How does a protein get a grip on a patch that is partly charged, partly greasy and partly bare backbone? Our site offers all three, on a helix and a neighbouring strand. Any polar group buried there gives up its water and needs a partner in return, while nonpolar groups need a close fit.

The target is a DUF2249 domain-containing protein from Brachybacterium, with this sequence: MTQDLPFPGQPSQGGHQCGCDEHEADVPRLNASQIPHAIRHAAVFGALDAIRPGFAMDLVAPHDPKPLLAQAEERYAGAIDVRYLVSGPEEWVLRLTKTA

The binder is a nanobody, and it starts out like this: EVQLVESGGGLVQPGGSLRLSCTASGMISSRNYMGWYRQAPGNQRELAATINTRGIPSYADSVKGRFTISRDKNTVYLQMNSLKPEDTAVYYCHLWQFLRGAGLEEYWGQGTQVTVSS

The two are predicted to dock like this:
Amino acid sequence: MTQDLPFPGQPSQGGHQCGCDEHEADVPRLNASQIPHAIRHAAVFGALDAIRPGFAMDLVAPHDPKPLLAQAEERYAGAIDVRYLVSGPEEWVLRLTKTA
Amino acid sequence: EVQLVESGGGLVQPGGSLRLSCTASGMISSRNYMGWYRQAPGNQRELAATINTRGIPSYADSVKGRFTISRDKNTVYLQMNSLKPEDTAVYYCHLWQFLRGAGLEEYWGQGTQVTVSS
């Protein structure tokens, strides 16, 4: 048997048309623990304002940020869905999806 | 007010399975999150799993792949497979929601014991 040689492969064709996983693959992440507490909520809401409907951001926090989530619920009229990617106890990562 | 009624705990051998259920009744927002926290002796209460009204689940890393949360309206289920002694804890049904005019509300069940021991 001769050696197996790597072969040059044609890369797959470009242009995925499926949008089903797009928001999950490119989700921006904001580490709130490194934002001074006095401006933390405003910084998070500034980031959420930039997220288009159907897209998400990930929030990293040192605790489960229920007070922030309560303010977001009011600010966005219920258009933020929360998903826990990491649920403590030392680190919390929440995926915040803007639904409208 | 919201009331949570839970069931399904018990004693099981390692590798076994249990299914917990919890039904919420009362003034329940269309925007709520239901799930399960657990507390082992000497530990802090930790989130095990949660699910929203659209069926989107979240899991603690320690239970991913072994536990499955599901929901039928205001009843939530936790299927716990491949149970380990480290899963031994009191499991609390939890609901949190936002009601217009009331803000954030959290409700807890009384807890059901899960014991995994040979």

Residues are numbered sequentially along each chain, with no antibody scheme. All structures and binding effects here come from computation, and none has been measured.

In the starting model, the nanobody's CDR3 loop lies against the target helix, around Lys66 to Glu73. CDR2 and framework residue Leu47 meet the strand, from Asp81 to Ser87, and CDR1 reaches both. At each step we make a replacement in the nanobody and compare it with the baseline, the best design so far.

We begin in CDR1 with Arg31→Thr. This arginine forms salt bridges with the target's Glu73 and Asp81 and hydrogen bonds to the backbone of Gly78 and Ile80. The variant is expected to be a weaker binder. It cannot be placed reliably on the target, probably because a short, neutral threonine cannot tie those groups together.

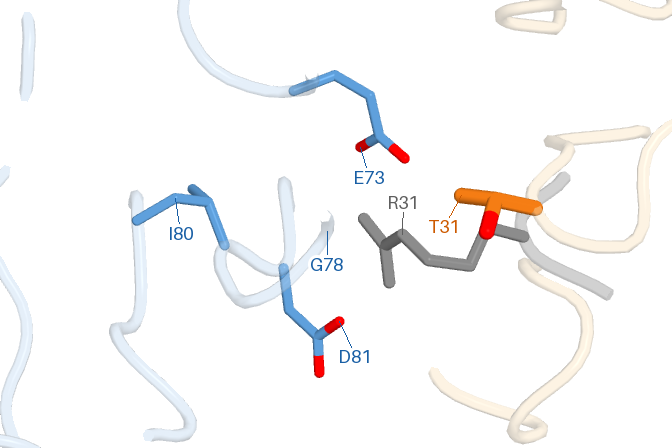
Arg31→Thr near target Glu73, Gly78, Ile80 and Asp81, with the old side chain gray, the new one orange and target residues blue. Dashes in these pictures mark polar contacts in a single prediction; the text goes by what most predictions agree on, which may be fewer bonds.

Next comes Tyr59→Leu in CDR2, where the tyrosine only grazes the target's Tyr84. Computed binding goes up, and Leu59 joins the baseline. The leucine is just as peripheral, and the binder's Leu104 loses touch with target Ala70, so the contacts do not explain the gain.

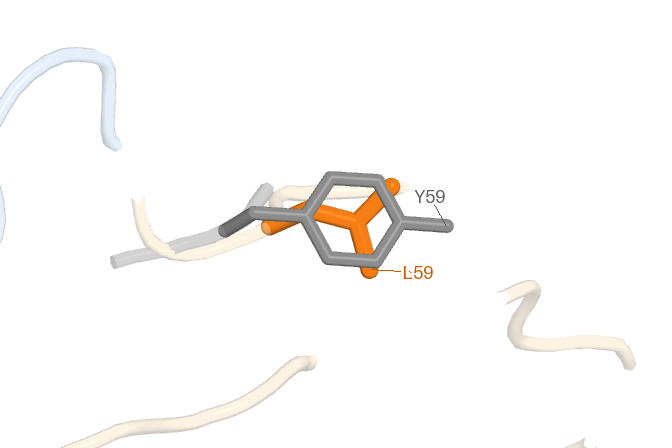
Tyr59→Leu, with no target residue near enough to draw.

Also in CDR2, Arg54→Trp replaces a side chain that rests against the target's Asp81 and forms a salt bridge with it. This is predicted to be strongly deleterious. Tryptophan finds no lasting contact, and the binder's Arg31 loses its own bridge to Asp81. That carboxylate seems to favor a flexible, positive partner over a neutral ring.

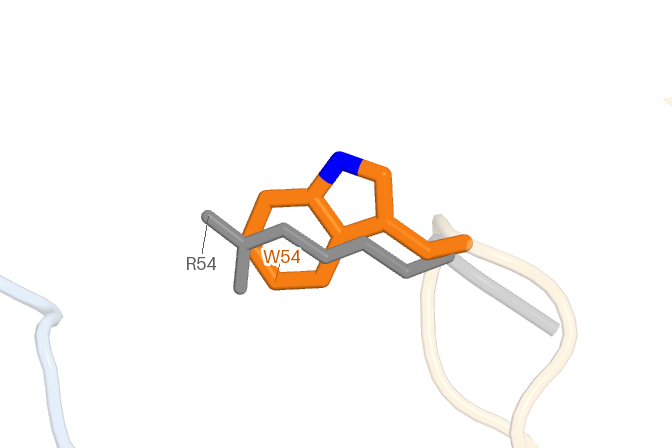
Arg54→Trp, with no target residue near enough to draw.

Over in CDR3, Phe98→Leu changes a ring that lies against Ala70 and Glu73 of the target helix. The replacement is expected to reduce affinity. Leucine touches both, as well as Leu69, and the binder's Arg100 and Gly101 pick up contacts around target Glu74. More contacts need not mean a better fit: perhaps the flat ring covers this surface more snugly.

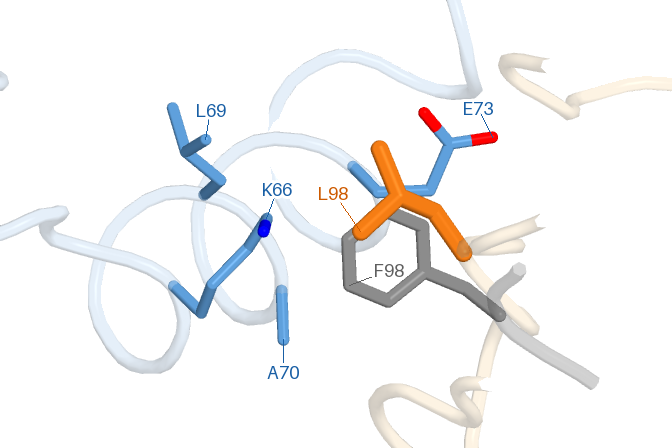
Phe98→Leu beside target Lys66, Leu69, Ala70 and Glu73.

Now take Tyr33→His in CDR1. The tyrosine leans on the target's Val82 and hydrogen bonds to its backbone. Computed binding goes down sharply. Histidine, probably too short to make that bond, only brushes Glu73 and Val82. The binder's Arg31 also loses its backbone bonds and its bridge to Asp81, and a new salt bridge from binder Glu106 to target Lys66 does not compensate.

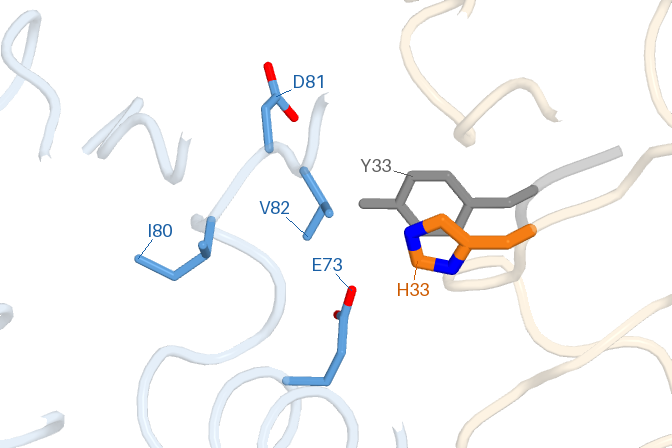
Tyr33→His beside target Glu73, Ile80, Asp81 and Val82.

With Ala102→Gly, we alter a CDR3 residue that has no persistent contact with the target. This is predicted to be advantageous, and we carry it forward. The glycine just reaches the target's Glu74, while the binder's Glu106 gains a salt bridge to Lys66. Glycine's backbone freedom may let the loop settle better along the helix.

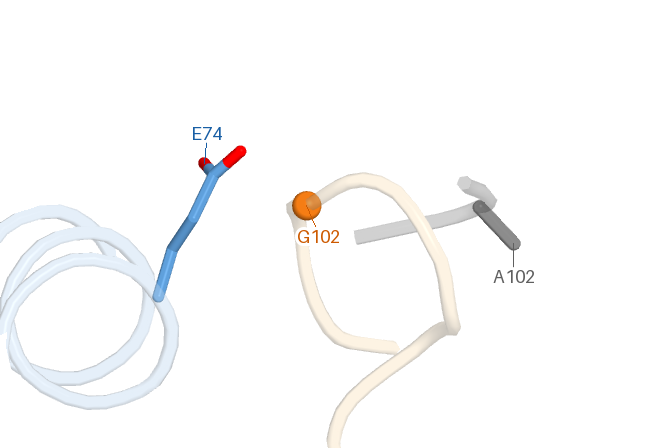
Ala102→Gly near target Glu74.

The following step, Arg31→Tyr, returns to the arginine that links the target's Glu73 and Asp81 with the nearby backbone. We get what is expected to be a much weaker binder. Tyrosine rests against Glu73 and hydrogen bonds to Asp81 and the Ile80 backbone, but both salt bridges and the Gly78 bond are gone. Reach and polarity apparently cannot substitute for charge.

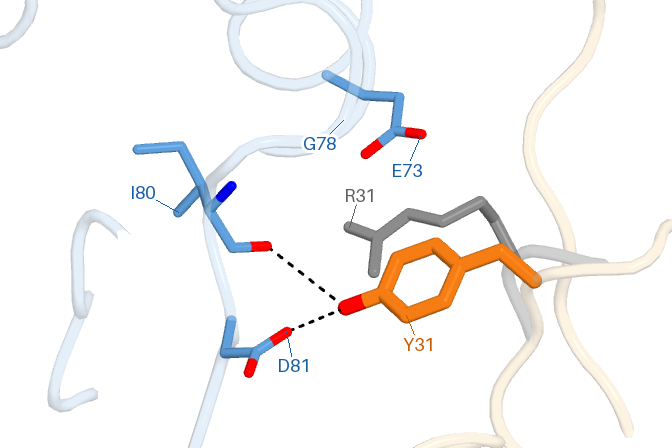
Arg31→Tyr among target Glu73, Gly78, Ile80 and Asp81.

What about Ser58→Tyr in CDR2? The serine sits against the target's Tyr84 and hydrogen bonds to its backbone. The change is predicted to be severely damaging. The new ring touches Tyr84 and Leu85 but forfeits the backbone bond, which likely needs a hydroxyl close to the main chain. At target Asp81, the binder gains a hydrogen bond from Asn52 and loses the Arg31 salt bridge.

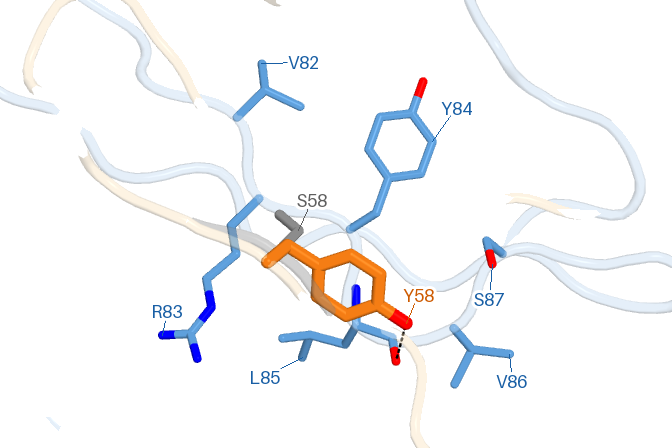
Ser58→Tyr along the target segment from Val82 to Ser87.

Arg31→Asn puts an amide in place of the group that pairs with both target acids and the Gly78 and Ile80 backbone. Computed binding goes down. Asparagine manages only a hydrogen bond to Glu73. Like threonine and tyrosine, it is uncharged, which suggests that this pocket wants arginine's charge together with its spread of hydrogen bond donors.

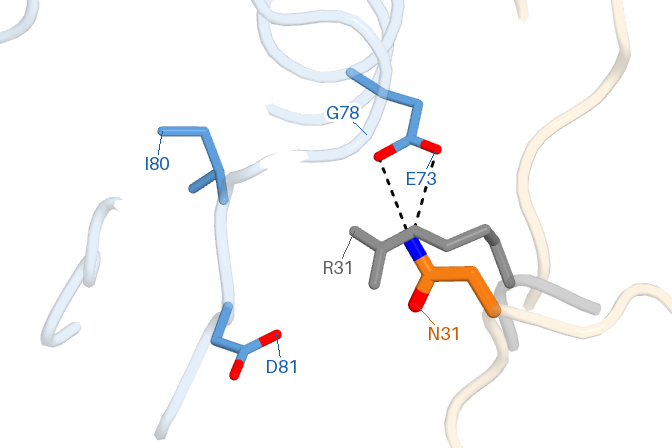
Arg31→Asn among target Glu73, Gly78, Ile80 and Asp81.

We turn to Pro57→Thr in CDR2, where the proline makes only glancing contact with the target's Arg83. This is expected to enhance affinity, so Thr57 enters the baseline. Its backbone now hydrogen bonds to Arg83. Around it, the binder's Asn52 bonds to target Asp81, Ile56 settles against the same residue, and Arg54 bonds to the Gly78 backbone. Removing proline's ring plausibly frees the main chain to fit along the strand.

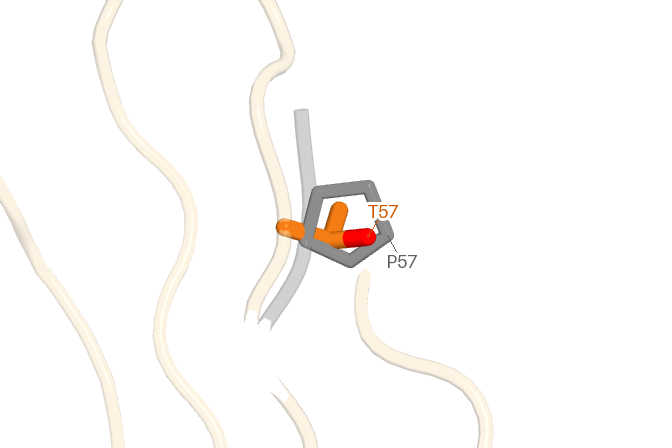
Pro57→Thr, with no target residue near enough to draw.

Next door, Ser58→Gly removes the side chain that bonds to the backbone of target Tyr84. The effect is predicted to be highly deleterious. Glycine hardly meets Tyr84, although the binder's Thr50 now touches it, and the baseline's backbone hydrogen bond from Gly102 to target Glu74 disappears. Smallness alone seems insufficient without the hydroxyl.

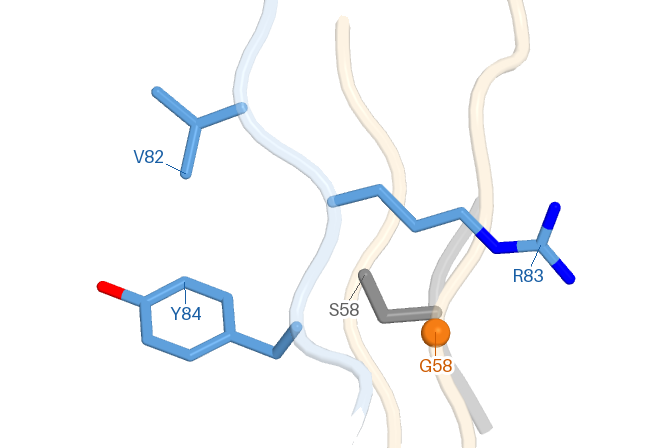
Ser58→Gly beside target Val82, Arg83 and Tyr84.

Back in CDR3, Trp96→Phe shrinks an aromatic group that covers the target's Lys66 and Leu69. Computed binding goes down steeply. Phenylalanine keeps Lys66 but misses Leu69, and the binder's Gly102 again lets go of Glu74. The larger double ring is probably needed to span this patch.

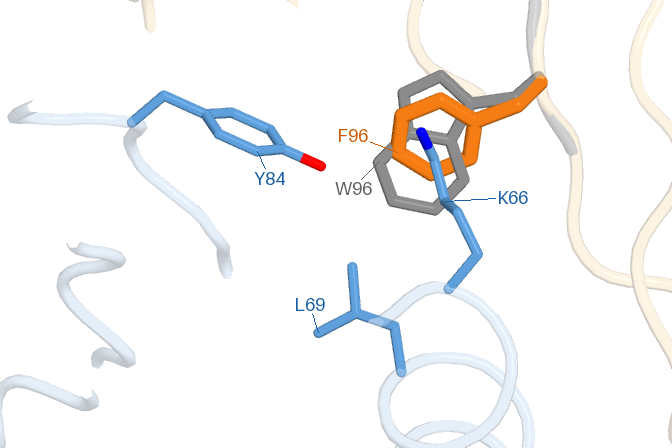
Trp96→Phe near target Lys66, Leu69 and Tyr84.

In the same loop, Leu104→Arg replaces a leucine that lies against the target's Lys66. This is expected to reduce affinity greatly. No dependable binding arrangement emerges, so we can only infer the reason. Leucine suits the hydrocarbon stem of a lysine, whereas arginine would bring one positive charge up against another.

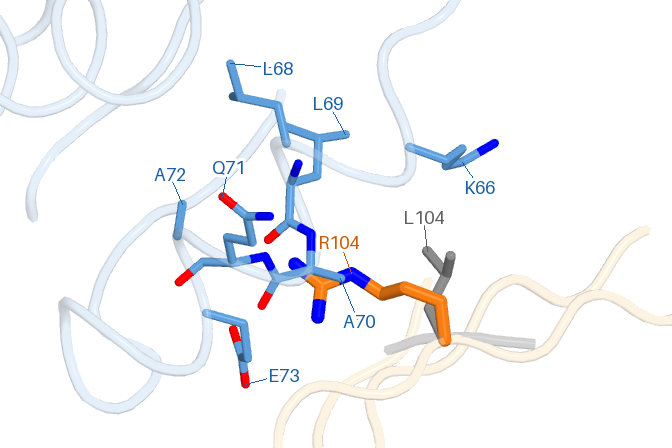
Leu104→Arg, overlaid on the baseline complex, near target Lys66 and Leu68 through Glu73.

Consider Ile56→Tyr in CDR2, where the isoleucine nestles against the target's Asp81 and Arg83. It is predicted to be damaging. Tyrosine retains both contacts and adds target Thr97, so the contacts offer no clear explanation. The compact, branched side chain may simply fit better.

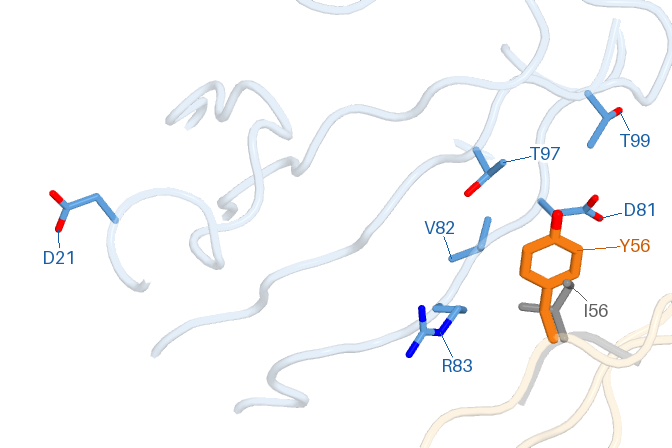
Ile56→Tyr near target Asp81, Arg83 and Thr97.

Gly101→Glu adds a charge in CDR3, at a residue that only skims the target's Glu74. This is predicted to be neutral, and the baseline keeps its glycine. The glutamate stays at the fringe, where water may screen its charge, although the binder's Gly102 loses its bond to Glu74.

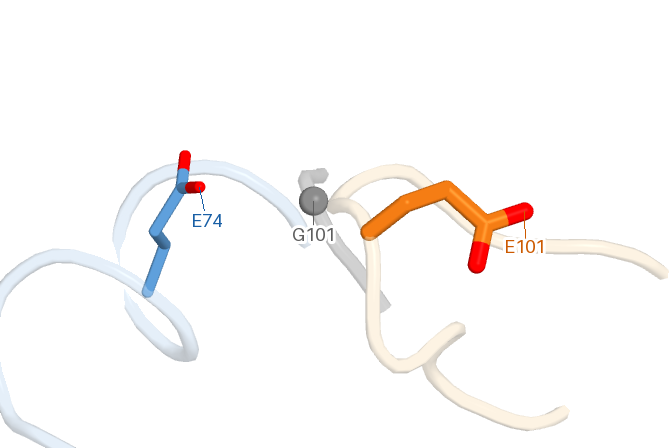
Gly101→Glu near target Glu74.

With Trp96→Gln, a polar side chain takes the place of the ring over target Lys66 and Leu69. The result is expected to be a far weaker binder. The nanobody docks differently, with glutamine bonding to the backbone of target Val82. As with phenylalanine, the likely cost is the loss of broad nonpolar cover on the helix.

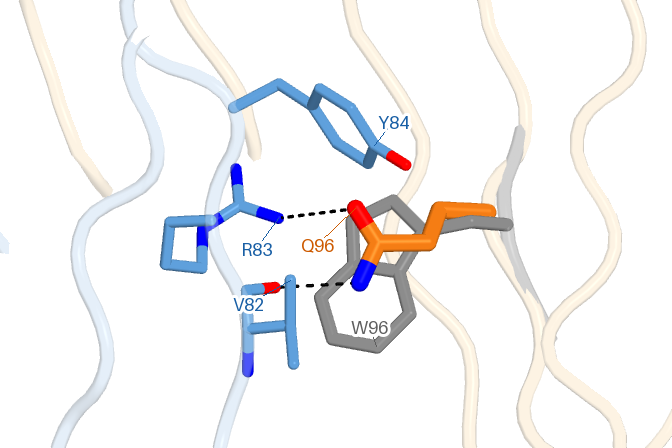
Trp96→Gln near target Val82, Arg83 and Tyr84.

Ser58→Met offers a flexible, nonpolar chain in place of the serine bonded to target Tyr84. Computed binding goes down a long way, and the model finds no convincing placement. Tyrosine, glycine and methionine differ greatly in size, but all lack serine's short reach to a hydroxyl, which is probably what counts.

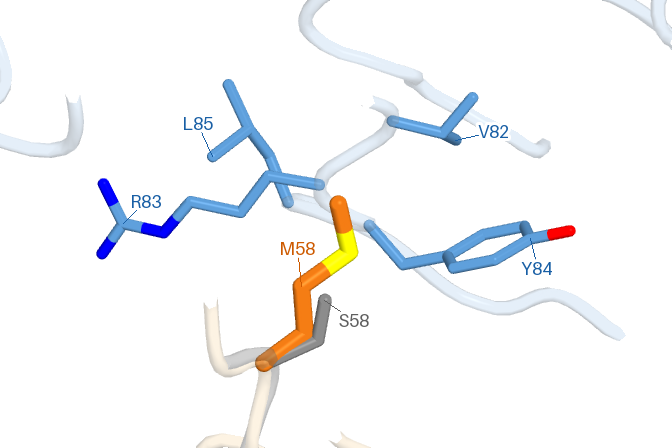
Ser58→Met, overlaid on the baseline complex, beside target Val82 through Leu85.

Tyr33→Phe takes just the hydroxyl from the CDR1 ring that contacts target Val82 and bonds to its backbone. This is predicted to be very damaging. The complex can no longer be modelled with confidence. Together with the histidine result, that points to a ring that must hold a hydrogen bonding group at the right distance.

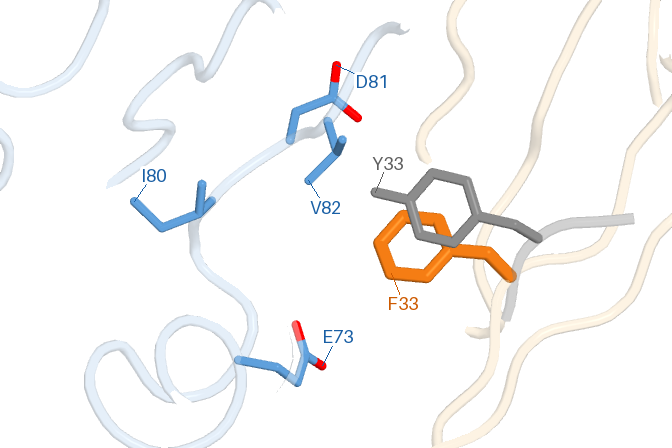
Tyr33→Phe beside target Glu73, Ile80, Asp81 and Val82.

So our best design carries Pro57→Thr + Tyr59→Leu + Ala102→Gly. It is expected to be a much stronger binder than the starting nanobody, and its interface is modelled with confidence.

Here is its sequence: EVQLVESGGGLVQPGGSLRLSCTASGMISSRNYMGWYRQAPGNQRELAATINTRGITSLADSVKGRFTISRDKNTVYLQMNSLKPEDTAVYYCHLWQFLRGGGLEEYWGQGTQVTVSS

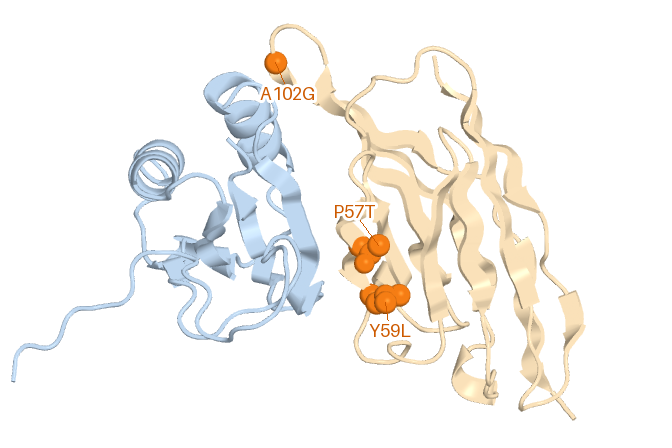
The final complex, with the target pale blue, the binder pale orange and side chains that differ from the start as orange spheres.

What, then, does this target want? The predictions favor arginines at binder positions 31 and 54, facing the target's acidic Glu73 and Asp81. They favor precisely placed hydroxyls on Tyr33 and Ser58, bonding to the target backbone at Val82 and Tyr84. Against the helix, they favor the binder's broad Trp96 and Phe98 rings and a nonpolar Leu104, and against the strand a compact Ile56.

The predicted gains come from residues that initially make little or no contact: threonine for proline at binder position 57 and glycine at 102, both probably easing the backbone, and leucine at 59 for reasons that remain unclear. The things to avoid, by these predictions, are neutralizing those arginines, moving or deleting those hydroxyls, shrinking the rings on the helix, and setting a positive charge beside the target's Lys66.